# Mutating a minibinder against RadC

The target was the DNA repair protein RadC, or possibly one domain of it.

Target sequence: MREKTQKKAIMDMMKRPIPRKWVGVVTLQMVREGKMLYGTKRFTSAVEAVDMVRPLFEQADREIMLVMSVNAKLEPMAVEIAAVGGVDSCVVDIKNIFKHALLNNASYVICFHNHPSGYPNPSREDKQFTERLIAAGQILNLPVLDHVIVGEGQFYSFKERGELAVSPESEFAS

Starting minibinder: DLRGTLILVEAYDRDDGSPSDRVAWVFLDRRSGKPRVAFLEPDDATGAVVIDGPDALDEAIRVAVRWAASR

Structure prediction before any mutation:
Amino acid sequence: MREKTQKKAIMDMMKRPIPRKWVGVVTLQMVREGKMLYGTKRFTSAVEAVDMVRPLFEQADREIMLVMSVNAKLEPMAVEIAAVGGVDSCVVDIKNIFKHALLNNASYVICFHNHPSGYPNPSREDKQFTERLIAAGQILNLPVLDHVIVGEGQFYSFKERGELAVSPESEFAS
Amino acid sequence: DLRGTLILVEAYDRDDGSPSDRVAWVFLDRRSGKPRVAFLEPDDATGAVVIDGPDALDEAIRVAVRWAASR
Repeated sequence: MREKTQKKAIMDMMKRPIPRKWVGVVTLQMVREGKMLYGTKRFTSAVEAVDMVRPLFEQADREIMLVMSVNAKLEPMAVEIAAVGGVDSCVVDIKNIFKHALLNNASYVICFHNHPSGYPNPSREDKQFTERLIAAGQILNLPVLDHVIVGEGQFYSFKERGELAVSPESEFAS
Repeated sequence: DLRGTLILVEAYDRDDGSPSDRVAWVFLDRRSGKPRVAFLEPDDATGAVVIDGPDALDEAIRVAVRWAASR
């Protein structure tokens, strides 16, 4: 398997001399000061998820990427702006997508972004990003429930279109 | 206790301060309750390992440091 081969390669790297670099080690902890920003009830569909976050896109003056952390009961835990600028207009750092979810001890994430054109159909870059997102979720043990592109009065759900390469078992969009 | 904790490990060139694109994260592996080290790059999610043993957290940080500094 790819993971076992990569594990061996990483372990072999540990035997090499450390390069001439400074290494920063930073510990992050999340302090909960209150309740969730959105409704506390579970959701099971992309339209419900979009309804929760659409107001945040209405306040945006450009393309943004949002990440929602979700617990095992399919309740929203938190929503974070993970990037400003689209997949094709700035580099979206995939690891930042998962950061707050790890700190929250979430069971899943859902990723959203908007298309300023109003048309939510995914670009080639959106599809490639989705593939990398799913792979990262597997490595971090934070499965991706969906990637949703929000347009004007409409949205595109990779999960609903059967285009999520690895789909976790859950009641979401089942 | 790693619950709700994320340890970020990044490297920088000593001469010009430029950041490495290799990042390691250390956090709680929910399945085992042991430290998990994720090895990350901007273009690839390269893998993860769960560290076990009496000094598992210290070992996980050492593994993360070696990854981040390896390129």

None of these binders was made or tested, so every structure and binding effect here is a computed prediction.

1. The first design put W67P into the binder's helix, where the tryptophan had rested against target M13. Computationally, it bound far less favorably than the starting baseline and was dropped. No reliable binding pose emerged. Proline lacks the backbone NH that a helix needs, so it may have distorted the helix as well as removing a large hydrophobic contact.

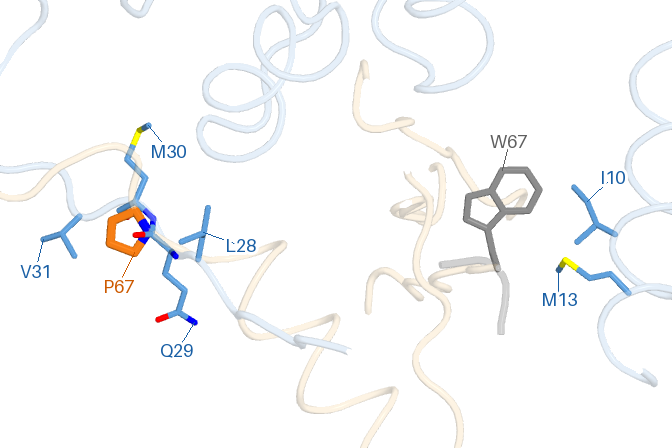
W67P laid onto the earlier design's pose near target I10 and M13, with the old side chain gray, the new one orange and target residues blue. In every panel, a dashed line is a polar contact in that particular model; a bond that most other predictions lack is treated as absent in the text.

2. R36M changed an arginine in the binder's third strand that hydrogen-bonded to the backbone of target I139 and lay against N141. The mutation was predicted to be about neutral for binding, and the baseline stayed. Methionine only grazed target I139, L140 and N141, and binder W25 lost touch with L140. Apparently the arginine's hydrogen bond was dispensable here.

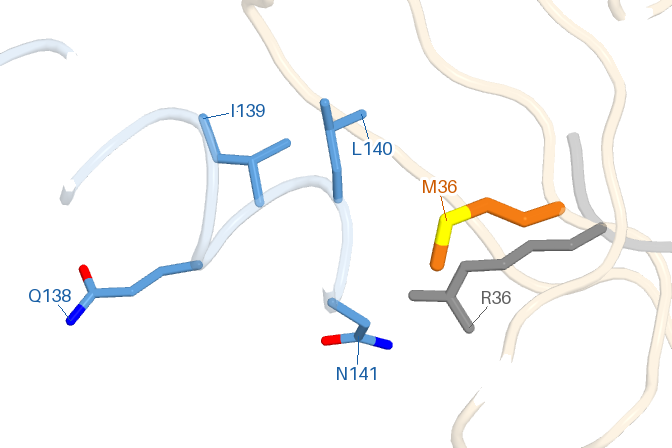
R36M beside target Q138, I139, L140 and N141.

3. F39V+L40E+V65F altered hydrophobic residues in the binder's third strand and helix, which touched target I10, K95 and V23, respectively. Against the baseline, the set was predicted to make a far poorer binder and was discarded. The complex could not be modelled with confidence. Lost bulk at 39, a charge at 40 or crowding at 65 could each have been responsible.

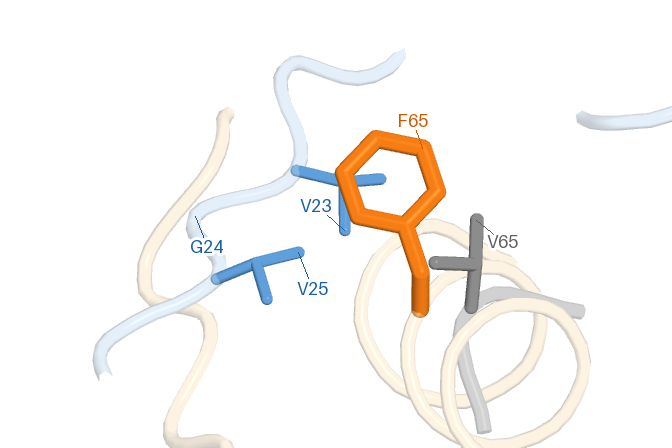
V65F laid onto the earlier design's pose, by target V23, G24 and V25.

4. Next came Y12W+T46V+G47D. Binder Y12, in the first strand, paired backbones with target W22 and lay against it; in the fourth strand, T46 had a backbone hydrogen bond to target Q6, and G47 skimmed Q6 and I139. The predicted interaction was favored, and this became the baseline. W12 kept the pairing and extended its packing to target G24, while V46 and D47 merely brushed I139. Binder D43 also gained a backbone hydrogen bond to target R132. The larger ring plausibly covered more of the target's strand, though its contribution was not isolated.

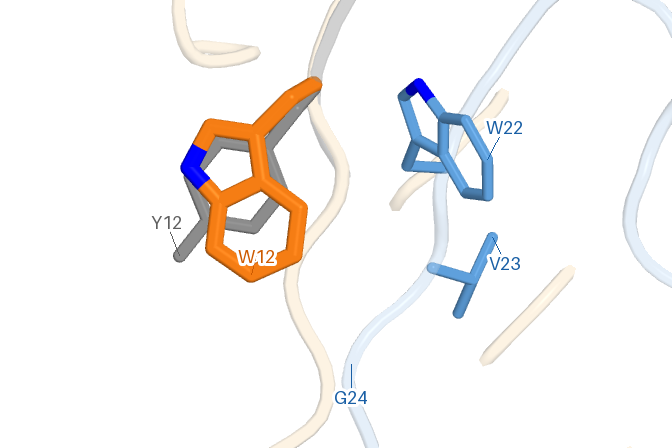
Y12W with target W22, V23 and G24, the old binder laid onto the new pose.

5. L40F replaced the third-strand leucine that sat against target K95. Computationally, this binder compared favorably with the baseline and took its place. F40 still lay on K95, binder P42 gained a backbone hydrogen bond to that lysine, and binder R36 settled against target L140. The gain came although binder R30 and D43 lost hydrogen bonds to target N105 and R132, and D43 neared the like-charged target D93. Lysine has a long hydrocarbon stem, which a flat ring probably covered better than leucine did.

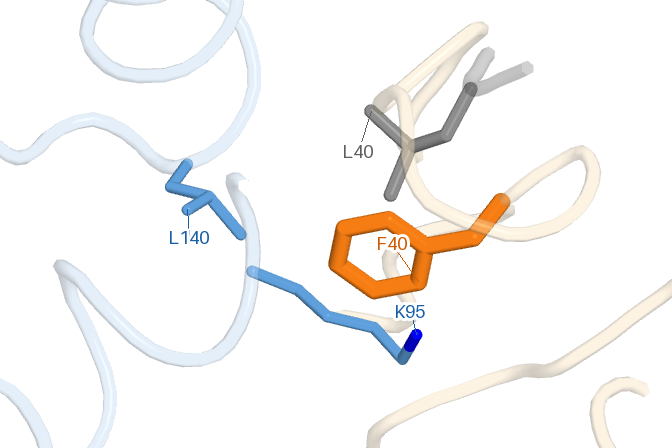
L40F with target K95 and L140.

6. In E10G+A69S+R71T, the first-strand E10 had paired backbones with target G24, while helical A69 touched target K21 and terminal R71 made a backbone hydrogen bond to it. The change hurt predicted binding and was not kept. G10 preserved the pairing, but S69 shifted to target P19 and T71 hardly reached K21. New hydrogen bonds from binder D47 to target Q6 and binder S70 to target K21 did not compensate. Glycine's flexibility may have loosened the strand, though the other mutations could also have contributed.

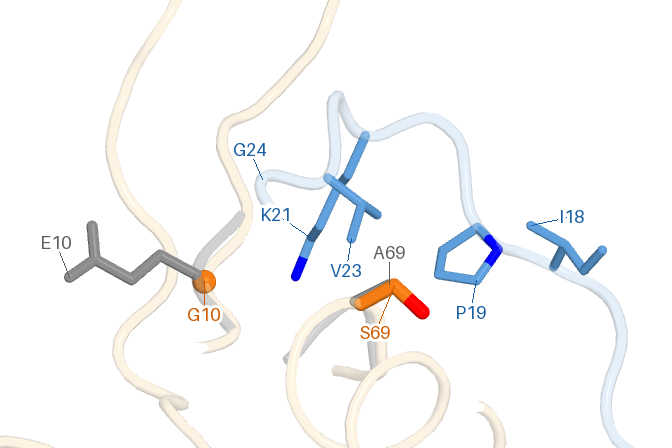
A69S and E10G near target I18, P19, K21, V23 and G24.

7. R14A shortened a loop arginine that paired backbones with target R20 and lay across R20, K21 and W22, close to R20's positive charge. It was predicted to leave a poorer binder, so the baseline held. Alanine kept the backbone bond and the R20 contact but no longer reached K21 or W22. In this setting, the lost packing seemed to outweigh any relief from charge repulsion.

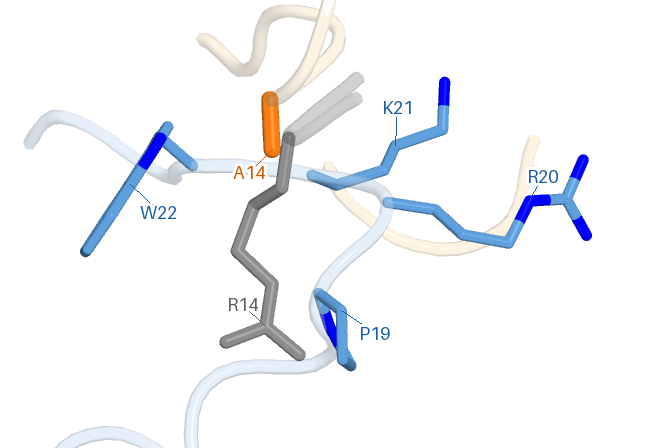
R14A with target P19, R20, K21 and W22, the old binder laid onto the new pose.

8. R14K+D47L+R71Q revisited that loop arginine, along with D47, which skimmed target Q6 and I139, and R71, with its backbone bond to target K21. The modelled interaction was disfavored, and the design was set aside. L47 gained packing on target Q6 and I10, but K14 lost the R20 pairing and the K21 contact, and Q71 scarcely touched K21. Binder D29 and R36 also let go of target N141 and L140. Keeping a positive charge at 14 was evidently not enough in this combination.

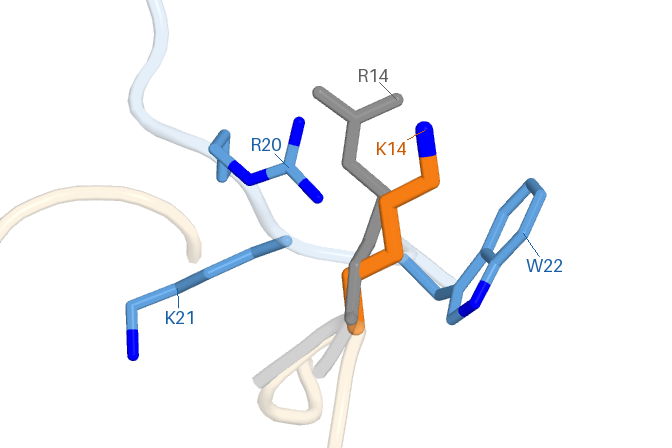
R14K next to target R20, K21 and W22.

9. F40Q+D44L replaced the ring on target K95 and a fourth-strand aspartate that formed a salt bridge with target R132. Computationally, the pair bound much less favorably than the baseline and was rejected. No dependable pose was found. A hydrophobic contact had turned polar and a charged partner had turned greasy, and either mismatch might explain the result.

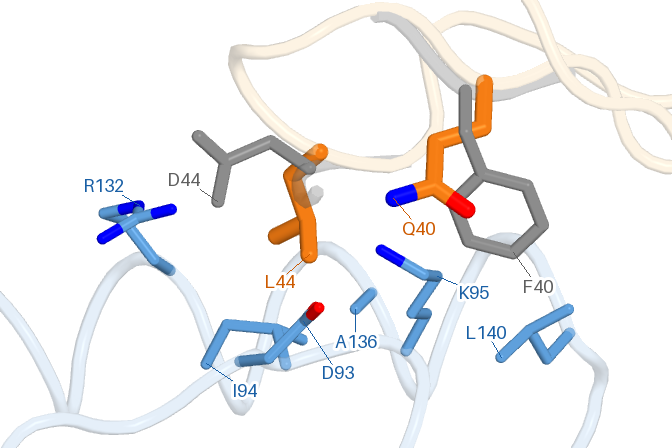
D44L and F40Q among target D93, I94, K95, R132, A136 and L140.

10. E10W+D47I+R66F changed the residue paired with target G24, the aspartate near target Q6 and I139, and a helical arginine. That arginine, R66, hydrogen-bonded to the backbones of target M14 and R16 and leaned on M14 and I18. The change hurt predicted binding badly and was abandoned. W10 spread over target G24, V25 and V26, and binder D43 gained a salt bridge to target R132, but I47 only grazed I139 and F66 made no lasting contact. Binder R36, A45 and R71 lost contacts too. Phenylalanine cannot donate arginine's hydrogen bonds, making position 66 a likely but unproven culprit.

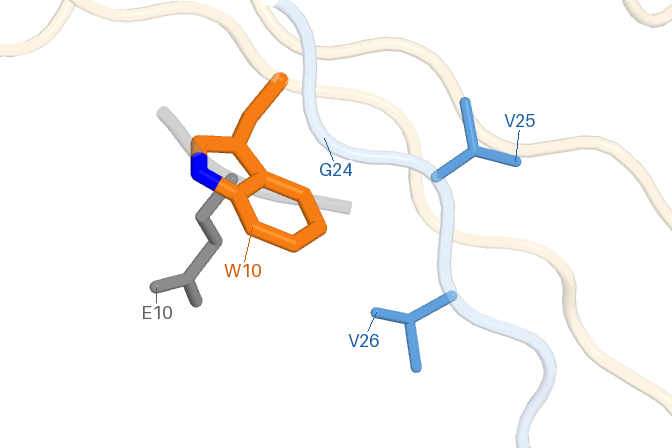
E10W alongside target G24, V25 and V26.

11. V65I slightly enlarged the helical valine resting on target V23. The predicted result was an essentially unchanged binder, and valine stayed. Isoleucine reached target V25 as well as V23. This hydrophobic patch seemed to have room for an extra methylene without rewarding it.

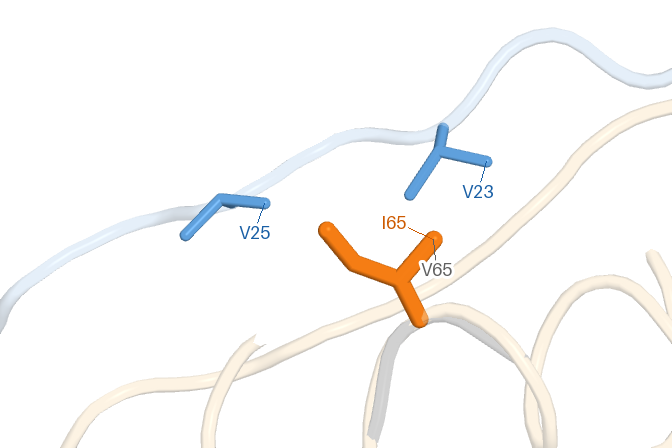
V65I with target V23 and V25.

12. A11S+W12Y+W25F involved A11, which touched target K21; W12, on target W22 and G24; and the second-strand W25, on target K95, K99 and L102. The interaction was predicted to be disfavored, leaving the baseline in place. S11 added a contact with target V23, binder D44 packed against target R132, and F25 kept the same partners. Y12 held its backbone pairing but lost the packing on W22 and G24. That fitted a preference for tryptophan at 12, although the smaller ring at 25 or the serine may also have mattered.

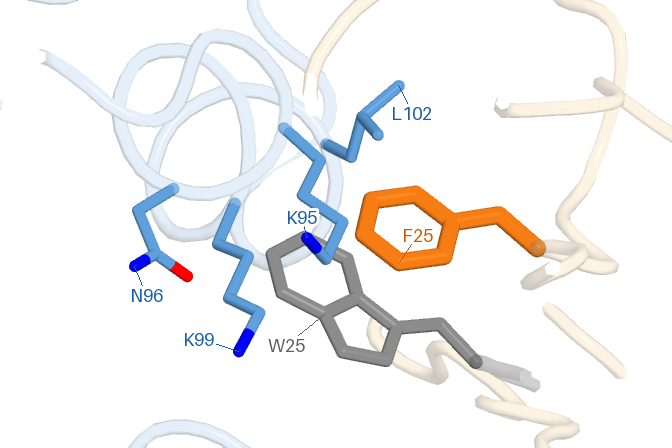
W25F beside target K95, N96, K99 and L102.

13. I7T+L8E made two first-strand residues polar. Binder I7 had only brushed target V25, V26 and T27, while L8 paired backbones with V26 and lay against L28. Computationally, the pair bound more favorably and became the baseline. T7 hydrogen-bonded to target T27 and packed against it, and E8 kept the pairing while forming a salt bridge with target K99. Binder W25 gained target F98 and L140, though binder T5 lost its hydrogen bond to target Q29. Both new side chains found complementary partners, which probably explained the gain, but neither was tried alone.

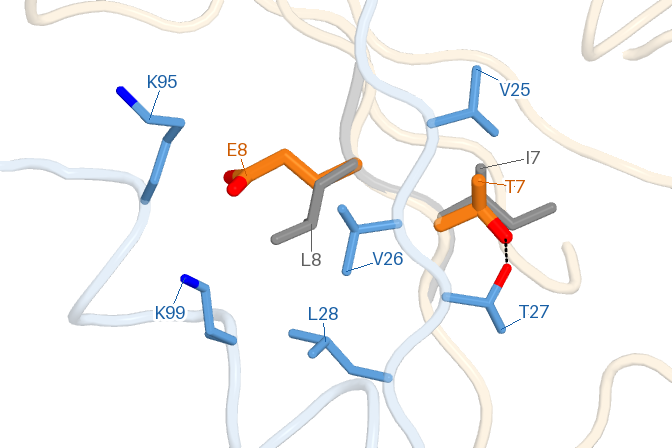
L8E and I7T with target V25, V26, T27, L28, K95 and K99.

14. R3L+F40N changed a loop arginine that barely reached target N105, together with the ring on target K95. The change was predicted to hurt binding severely and was not carried forward. It gave no trustworthy pose. Every design with a polar residue at 40 had now fared this way, suggesting a need for a hydrophobic side chain, though each carried other mutations too.

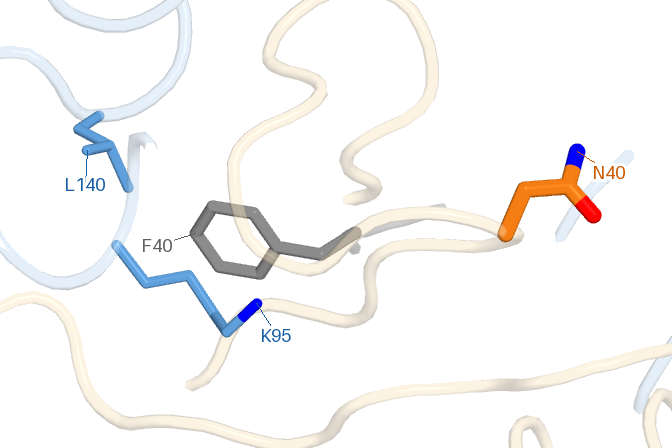
F40N laid onto the earlier design's pose, near target K95 and L140.

15. In L6M+R14Q+A48L, the first-strand L6 had paired backbones with target L28 and touched K99 and L103, R14 lay across target R20 to W22, and the fourth-strand A48 sat on target I139. The set was predicted to make a much poorer binder and was dropped. M6 and Q14 kept their packing and pairing, even adding contacts, but L48 hardly touched I139. Binder W25 and F27 lost target L140, and D29 lost N141, while binder D44 approached the like-charged target D93. Perhaps leucine was too bulky at 48 and displaced this side of the interface.

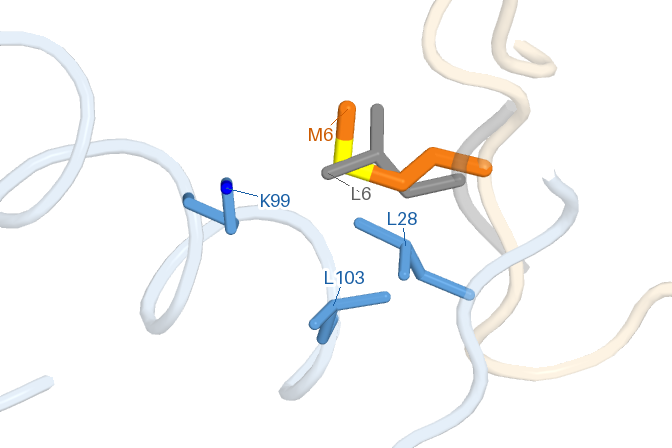
L6M with target L28, K99 and L103, the old binder laid onto the new pose.

16. T7S+E10D trimmed the threonine bonded to target T27 and the glutamate paired with target G24. The modelled interaction was strongly disfavored, and the baseline stood. Both hydrogen bonds survived, but S7 no longer packed on T27. Binder L6 and W25 lost target K99 and F98, and binder R14 lost its pairing with target R20, although binder A11 gained target K21. Serine and aspartate suit strands less well than the residues they replaced, so the whole strand may have become less secure.

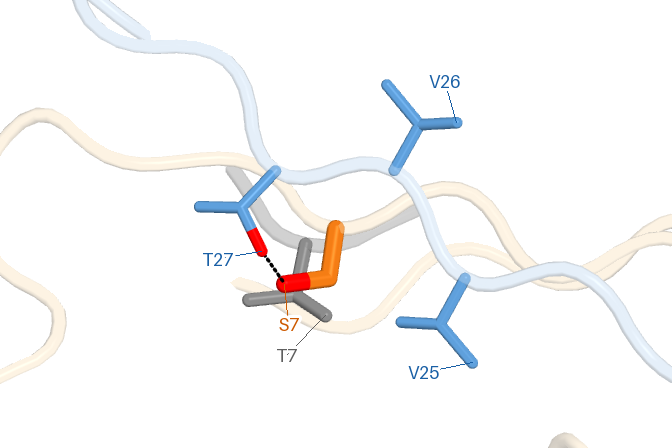
T7S next to target V25, V26 and T27.

17. A48G removed the methyl group resting on target I139. Computationally, this binder bound comparably to the baseline, which was retained. Glycine barely met I139, so that small contact apparently contributed little.

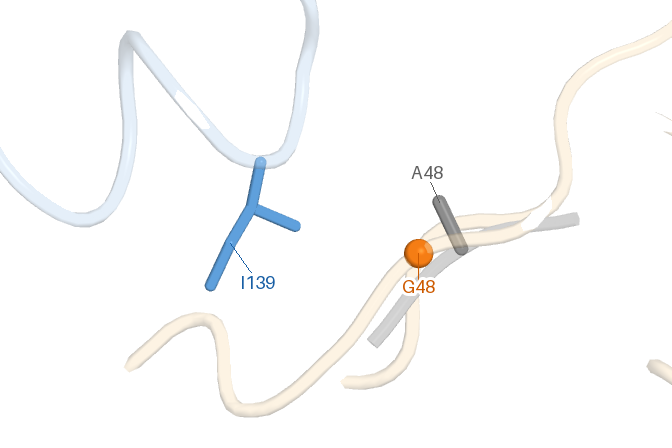
A48G beside target I139.

18. R14A+A48G combined that mutation with shortening the arginine lying across target R20, K21 and W22. The pair was roughly neutral for predicted binding and was not adopted. G48 again just grazed target I139. A14 lost W22 but kept the R20 pairing and packed on both R20 and K21, and binder A11 also picked up K21. That retained packing may explain why alanine was tolerated here but not in design 7, though the baseline differed too.

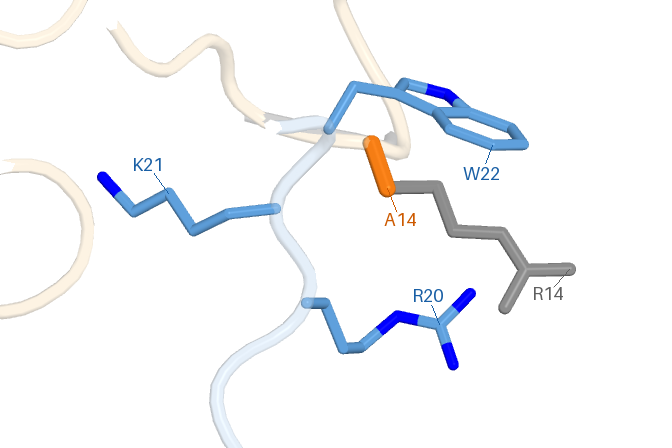
R14A with target R20, K21 and W22.

The best overall was design 13, carrying I7T+L8E+Y12W+L40F+T46V+G47D. It was predicted to bind far better than the starting minibinder, with a confidently modelled interface.

Final sequence: DLRGTLTEVEAWDRDDGSPSDRVAWVFLDRRSGKPRVAFFEPDDAVDAVVIDGPDALDEAIRVAVRWAASR

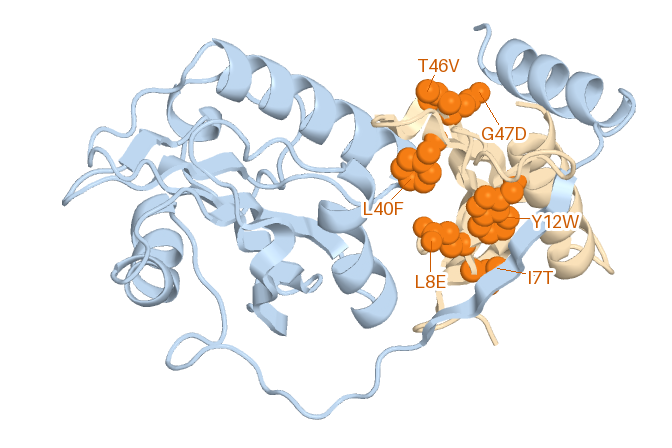
The final complex, with the target pale blue, the binder pale orange and side chains that differ from the start as orange spheres.

The predictions favored a binder whose positions 6, 8, 10, 12 and 14 paired backbones with target L28, V26, G24, W22 and R20. Along that strand, the best design had threonine at 7 for target T27, glutamate at 8 for target K99 and tryptophan at 12 over target W22 and G24, though all arrived in combinations. Arginine at 14 was the safest choice, but its value depended on context.

Away from the strand, the clearest preference was phenylalanine at 40 against target K95, the only gain traced to a single mutation. The best design also kept aromatic W25 and F27 around target L102 and L140, D44 opposite target R132, and helical R66 and W67 against target M14 and M13. Methionine at 36, isoleucine at 65 and glycine at 48 made little predicted difference.

The predictions argued against proline at 67 and, less directly because mutations came together, against polar residues at 40, bulk at 48, loss of the charged residues at 44 and 66, and poor strand formers at 7 and 10. Extra contacts were no guarantee of better predicted binding, especially when established ones were lost elsewhere.